# Fitting a nanobody to a greasy patch with a charged rim

This site on a DUF6950 domain-containing protein from Gammaproteobacteria poses a mixed chemical problem. Leucines and aromatic rings offer surface to bury, but arginines and lysines lie close by. A binder must cover the nonpolar groups without cutting charged ones off from both water and polar partners.

Target sequence: MKRKNDWPTELANFLLKTRKTPFKWGENDCCLFAANAILAMGGKDVAKDVRGHYTTAIGARRIMKSLGAANVVELLTQRLGEPDGKLMRGAIVAVESDGQQVAGVFYHKPWALTVNDGLQGMPHESVIASWSLS

Starting nanobody: QVKLEESGGGLVQAGGSLRLSCAASGSTETLDGMGWFRQAPGKEREFVADIDLGDGATYYADSVKGRFTIYRDNYKNTVYLQMNSLKPEDTAVYYCNAVDIERDQAYWGQGTQVTVSS

Modelled complex:
Amino acid sequence: MKRKNDWPTELANFLLKTRKTPFKWGENDCCLFAANAILAMGGKDVAKDVRGHYTTAIGARRIMKSLGAANVVELLTQRLGEPDGKLMRGAIVAVESDGQQVAGVFYHKPWALTVNDGLQGMPHESVIASWSLS
Amino acid sequence: QVKLEESGGGLVQAGGSLRLSCAASGSTETLDGMGWFRQAPGKEREFVADIDLGDGATYYADSVKGRFTIYRDNYKNTVYLQMNSLKPEDTAVYYCNAVDIERDQAYWGQGTQVTVSS
Repeated sequence: MKRKNDWPTELANFLLKTRKTPFKWGENDCCLFAANAILAMGGKDVAKDVRGHYTTAIGARRIMKSLGAANVVELLTQRLGEPDGKLMRGAIVAVESDGQQVAGVFYHKPWALTVNDGLQGMPHESVIASWSLS
Repeated sequence: QVKLEESGGGLVQAGGSLRLSCAASGSTETLDGMGWFRQAPGKEREFVADIDLGDGATYYADSVKGRFTIYRDNYKNTVYLQMNSLKPEDTAVYYCNAVDIERDQAYWGQGTQVTVSS
């Protein structure tokens, strides 16, 4: 994946901005957070076809089902290729929290955008798949 | 709640070396990253180098790669930028930056002038 010359700074700025950005299905949500991190680092929009095409949790689930993905790991695999298990700054992660899979990005620790609690740092052991994209 | 103090700037001839220091004080234990930016007169502030305070991974702008080295002390309170083979285009005010994502904070130092004469 191609990244900006200053991608670590852009990733950090994205994470700080996400703390301040209201959660909004179809724009800034737990499904798009990883795609938005990739964009911030200078990659392509891996969620371009779905961005802005749903406004609810139910809508998001319908889109994932229509793409043939049973879970976040399958969806990320379709978009990013096979996970490589490498956990390093800028890696996309799938984390498990309370029996549910959530997409995130690694910077010092895994970060995920949650519906109720916003951007949360997650334990390293919660990572079930990772994509270094290096 | 974190203060950053840069030092080590000055005047140096092209081809010379300088080492910048950034001392962090205050609530530094949750910092995620530290790094350096620079701003030349009439230009936008640009990224130079950073270091991940978790695993020590470093990253450099293409313009300084191979010439500059960022590293930290054992206590993670001070970050250094070793600048070798300096060029006139490296002339700028160099700013230390630190990021604390958990606390939603980015910190900046006051800057230290580096001037490289031909």

All structures and outcomes here are computed, with the effect of each replacement inferred from a predicted complex rather than measured. Numbering runs sequentially along each chain, not by an antibody scheme.

In the starting model, the nanobody's CDR3 loop lies against the target's helical Ala12, Leu15, Leu16 and Arg19, and reaches its Tyr107 and Trp111. CDR1 meets target His108, while CDR2 meets target Arg89 and the stretch from Asn5 to Pro8. Each trial alters the working design, meaning the best nanobody so far.

## Trial 1: Ala106 to Trp

For Ala106 to Trp, the predicted binding verdict is neutral. This CDR3 alanine only grazes target Leu16, whereas tryptophan covers target Thr9, Ala12 and Leu16 and hydrogen bonds to Asn13. The extra contact brings no clear benefit, so alanine stays.

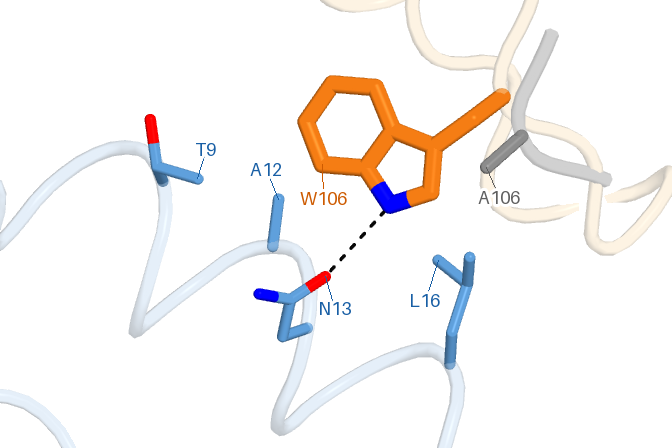
Ala106 to Trp beside target Thr9, Ala12, Asn13 and Leu16, with the old side chain gray, the new one orange and target residues blue. Only one of the repeated predictions is pictured each time, with dashes for its possible hydrogen bonds; the text follows the consensus of the predictions, so the two can differ.

## Trial 2: Leu31 to Met and Tyr59 to Arg

This variant is expected to bind less tightly than the working design, and it has no reliable modelled placement. Leu31 in CDR1 only brushes target His108, but Tyr59 in CDR2 rests on target Asn5, Trp7 and Pro8 and hydrogen bonds to the Asn5 backbone. Losing that ring is the likelier cause, though neither replacement is tested alone. Both are dropped.

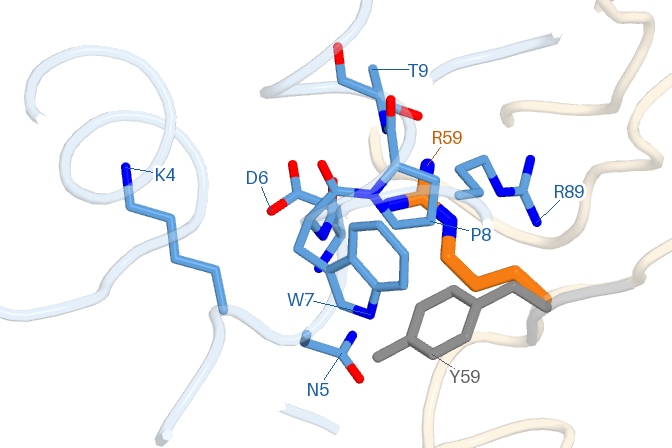
Tyr59 to Arg, overlaid on the earlier design's pose, near target Asn5, Trp7 and Pro8.

## Trial 3: Val99 to Ile and Glu102 to Asp

These CDR3 replacements appear to impair predicted binding, leaving the pose uncertain. Val99 sits against target Ala12 and Leu16, and Glu102 forms a salt bridge with target Lys109. Isoleucine may crowd the helix, or the shorter aspartate may fail to reach the lysine. Neither is kept.

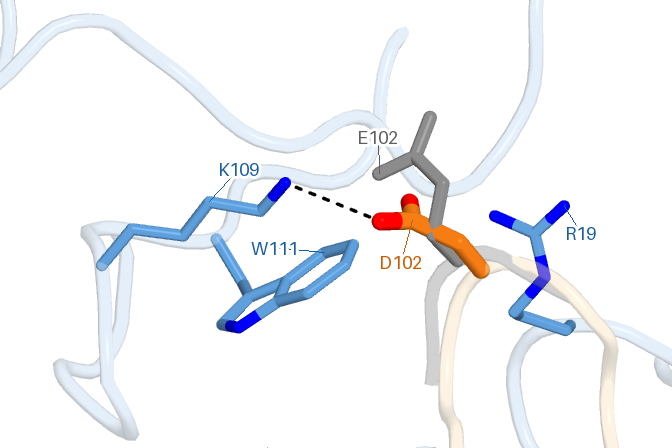
Glu102 to Asp near target Arg19, Lys109 and Trp111.

## Trial 4: Asp52 to Leu

Looking at Asp52 to Leu, the prediction is unfavorable, with no dependable pose. The CDR2 aspartate lies against target Arg89. Leucine is similar in shape but has no charge or hydrogen bonding group, which probably suits this polar spot poorly. Aspartate stays.

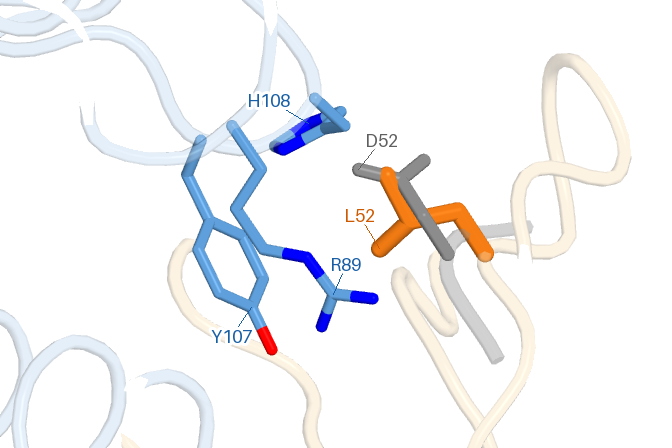
Asp52 to Leu near target Arg89, Tyr107 and His108.

## Trial 5: Ala106 to Arg

The Ala106 to Arg variant is predicted to bind far more tightly, and it becomes the working design. Arginine reaches beyond alanine to hydrogen bond with target Asn13 and lie along Leu16, while nanobody Asp104 gains a salt bridge to target Lys20. Tryptophan also reaches Asn13 and Leu16, so those contacts alone cannot explain the gain. A slender, flexible side chain may simply fit better.

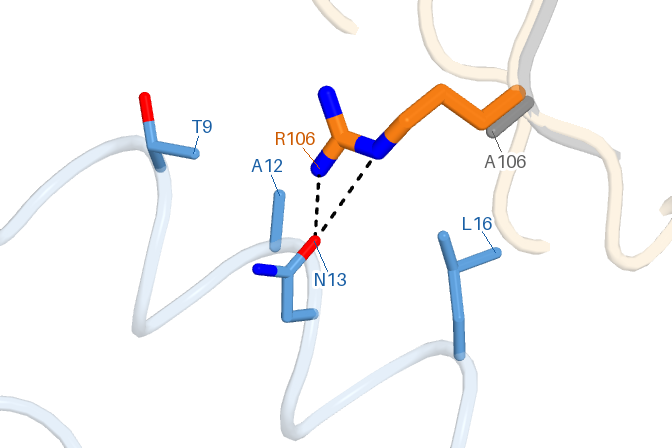
Ala106 to Arg beside target Thr9, Ala12, Asn13 and Leu16.

## Trial 6: Asp32 to Gly and Ala57 to Glu

This pair appears to improve computed binding, and both replacements carry forward. In CDR1, glycine gives up aspartate's packing against target Tyr107 and His108 and its hydrogen bond to the histidine, which now bonds to the backbone of nanobody Gly54. In CDR2, glutamate hydrogen bonds to the backbone of target Arg89, a residue that alanine scarcely reaches. Either replacement could be responsible.

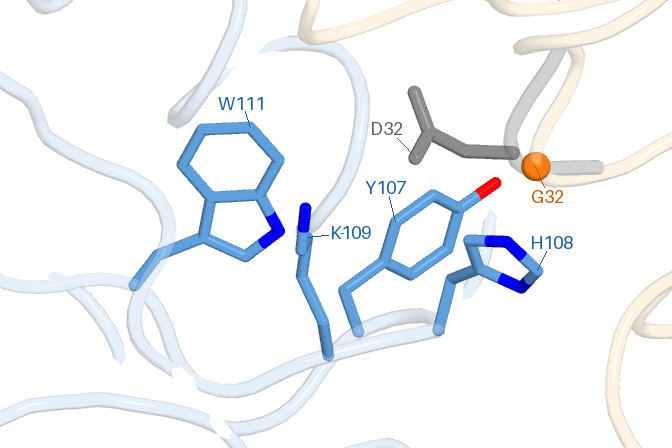
Asp32 to Gly near target Tyr107 and His108.

## Trial 7: Gly54 to Leu and Asp104 to Tyr

The modelled verdict on this pair is unfavorable, and it is set aside. Leu54 leans on target His108 but lacks glycine's backbone hydrogen bond. Tyr104 improves on aspartate's faint contact, covering target Leu16 and Arg19 and bonding to the Leu119 backbone. However, nanobody Glu57 and Tyr59 lose their hydrogen bonds to the target backbone, suggesting that the added bulk shifts the binder.

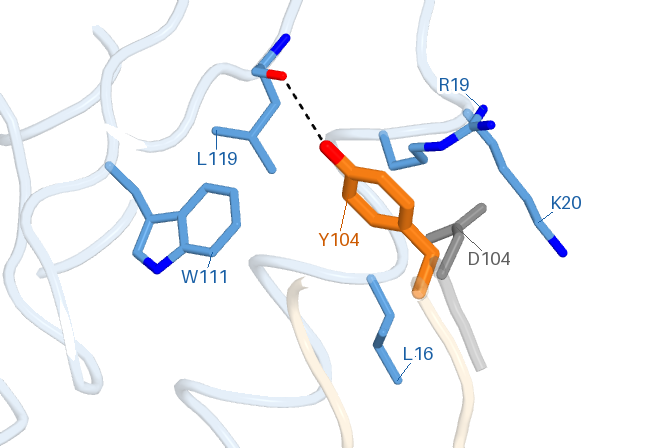
Asp104 to Tyr near target Leu16, Arg19 and Leu119.

## Trial 8: Asp104 to Ala

The Asp104 to Ala variant should bind more tightly, by prediction, and becomes the working design. By now this CDR3 aspartate only skims target Leu16, Arg19 and Lys20, while alanine settles against Arg19. A methyl group may approach more easily than a carboxylate, which is costly to strip of water.

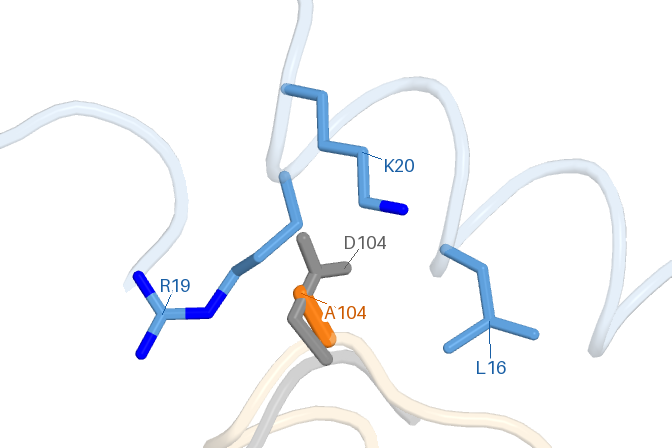
Asp104 to Ala beside target Leu16, Arg19 and Lys20.

## Trial 9: Ile101 to Val

Ile101 to Val appears to leave predicted binding about the same. Valine keeps this CDR3 position's packing on target Leu15, Tyr107 and Trp111 and its backbone hydrogen bond to Arg19, but loses Leu16. The patch seems to tolerate a slightly smaller branched residue. Isoleucine remains.

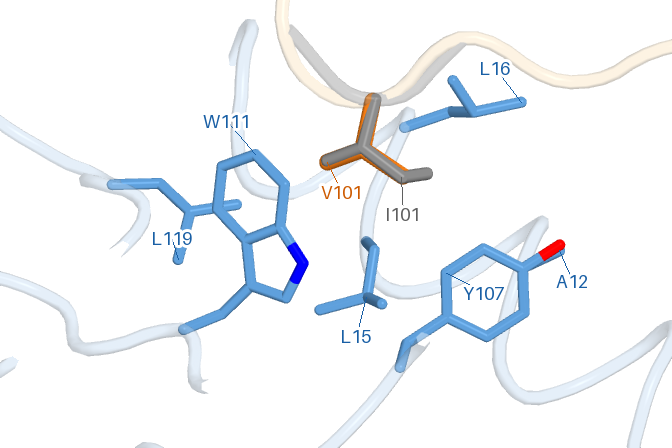
Ile101 to Val among target Leu15, Leu16, Tyr107 and Trp111.

## Trial 10: Asp52 to Lys and Gly54 to Lys

For these CDR2 lysines, the prediction is strongly unfavorable. Lys52 makes more contact than aspartate, touching target Arg89 and His108 and bonding to the Tyr107 backbone. Lys54 loses glycine's bond to His108 and finds no stable partner. Added positive charge near Arg89 plausibly outweighs the new contacts, and both are discarded.

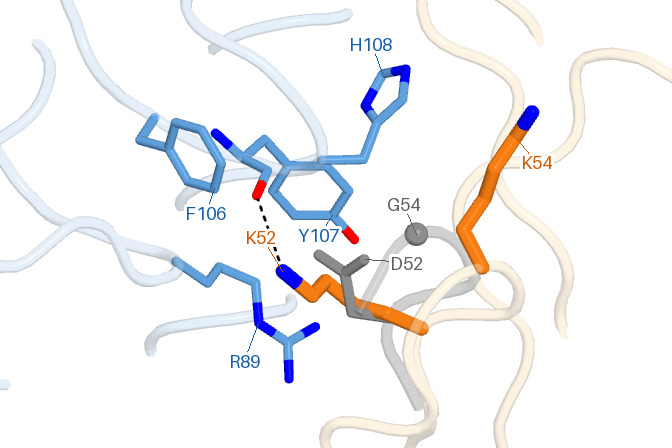
Asp52 to Lys and Gly54 to Lys near target Arg89, Tyr107 and His108.

## Trial 11: Thr58 to Ser and Ile101 to Pro

This variant is expected to bind far less tightly and is not kept. Position 58 in CDR2 hardly meets target Arg89 with either side chain. Proline keeps contact with target Tyr107, Trp111 and Arg19 but loses both Leu15 and Leu16, and nanobody Arg106 also leaves Leu16. Proline is the likelier cause, through lost packing or a constrained loop.

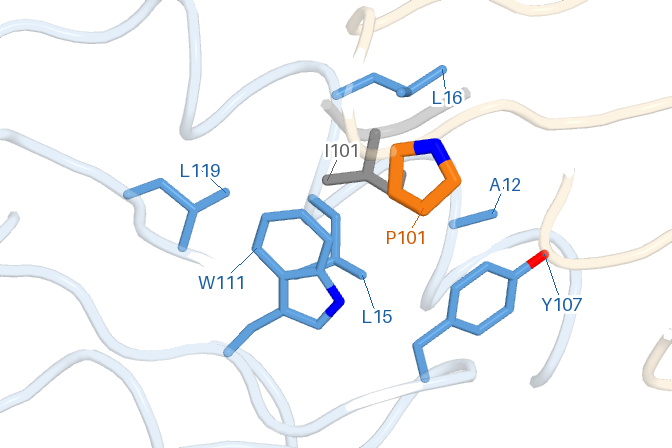
Ile101 to Pro among target Leu15, Leu16, Tyr107 and Trp111.

## Trial 12: Ala104 to Asp and Gln105 to Lys

This CDR3 pair appears to weaken modelled binding, so neither replacement stays. Aspartate adds a salt bridge to alanine's contact with target Arg19, while lysine, like glutamine, only grazes target Leu16. The result agrees with the earlier preference for alanine, though the lysine may contribute. A salt bridge does not guarantee a gain.

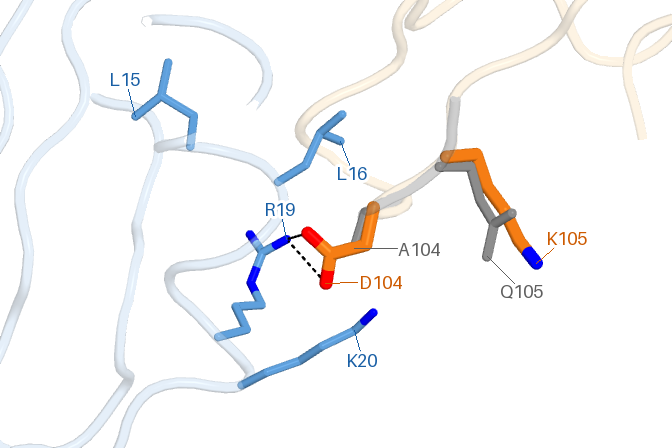
Ala104 to Asp and Gln105 to Lys near target Leu16, Arg19 and Lys20.

## Trial 13: Gly33 to Asn and Gln105 to Glu

Looking at this pair, the predicted verdict is favorable, and both join the working design. In CDR1, asparagine rests on target Tyr107, which glycine hardly reaches. Target His108 now hydrogen bonds to nanobody Asp52 and the Gly32 backbone instead of Gly54. Glu105 remains at the fringe of target Leu16, but its charge may suit the basic surroundings. The two effects cannot be separated.

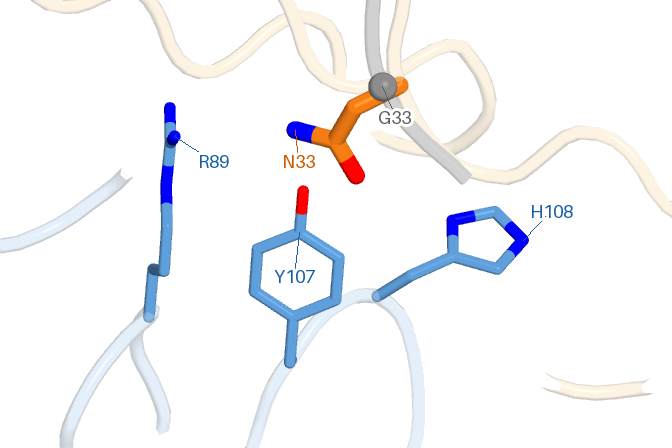
Gly33 to Asn near target Arg89, Tyr107 and His108.

## Trial 14: Glu57 to Ser

The Glu57 to Ser variant is predicted to bind less tightly. Glutamate's side chain bonds to the backbone of target Arg89, whereas serine contacts that residue through its own backbone. Nanobody Gly32 also loses its bond to target His108. Glutamate's reach and charge probably both help, and it stays.

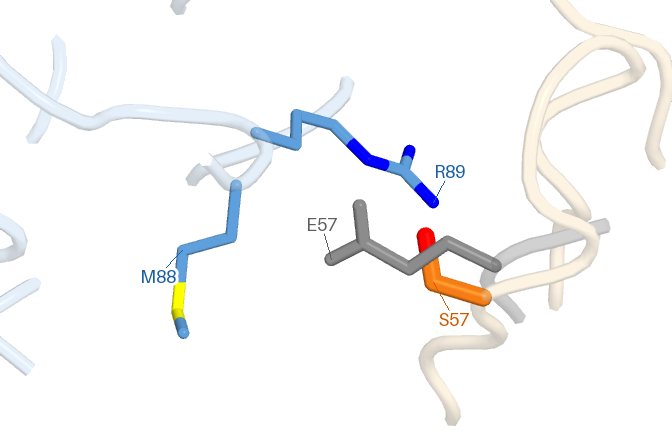
Glu57 to Ser beside target Met88 and Arg89.

## Trial 15: Gly32 to Ala and Asp52 to Glu

These replacements appear to impair computed binding and are dropped. Alanine presses on target Tyr107 and His108, and glutamate forms a salt bridge with target Arg89. Both positions give up their hydrogen bonds to His108, which may be worth more than the new contacts.

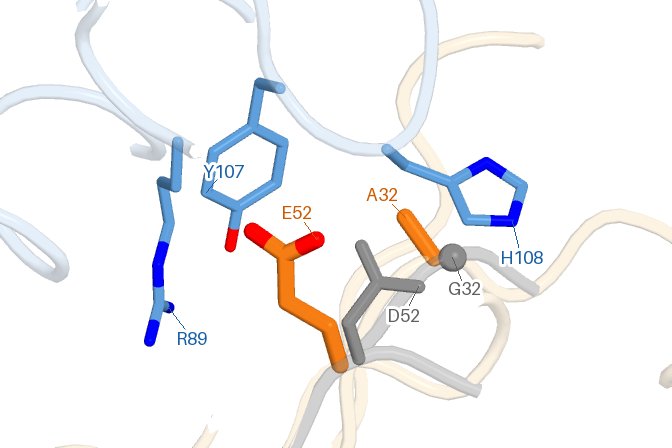
Gly32 to Ala and Asp52 to Glu near target Arg89, Tyr107 and His108.

## The resulting design

The best design comes from trial 13 and carries Gly32, Asn33, Glu57, Ala104, Glu105 and Arg106. It has a confidently modelled interface and is predicted to bind far better than the starting nanobody.

Final sequence: QVKLEESGGGLVQAGGSLRLSCAASGSTETLGNMGWFRQAPGKEREFVADIDLGDGETYYADSVKGRFTIYRDNYKNTVYLQMNSLKPEDTAVYYCNAVDIERAERYWGQGTQVTVSS

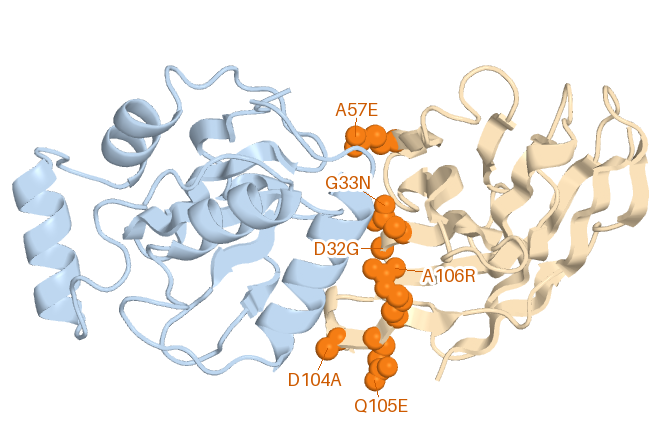
The whole final complex, with the target pale blue, the binder pale orange and the side chains that differ from the start as orange spheres.

## What this target wants from a binder

In CDR3, the predictions favor a branched hydrophobic residue at 101, either isoleucine or valine, against target Leu15, Tyr107 and Trp111. Val99 packs nearby, and Glu102 pairs with target Arg19 and Lys109. The models prefer alanine to aspartate at 104, and arginine at 106, reaching target Asn13 and Leu16, gives the largest predicted gain.

In CDR1 and CDR2, they favor Gly32 and Asp52 hydrogen bonding to target His108, with Asn33 against Tyr107. Nanobody Asp50 and Glu57 engage target Arg89, and Tyr59 covers target Trp7 and Pro8.

The predictions argue against leucine at 52 and, from paired replacements only, against lysines at 52 and 54, arginine at 59 and proline at 101. Extra bulk or a new salt bridge is not enough by itself, especially when it displaces existing hydrogen bonds.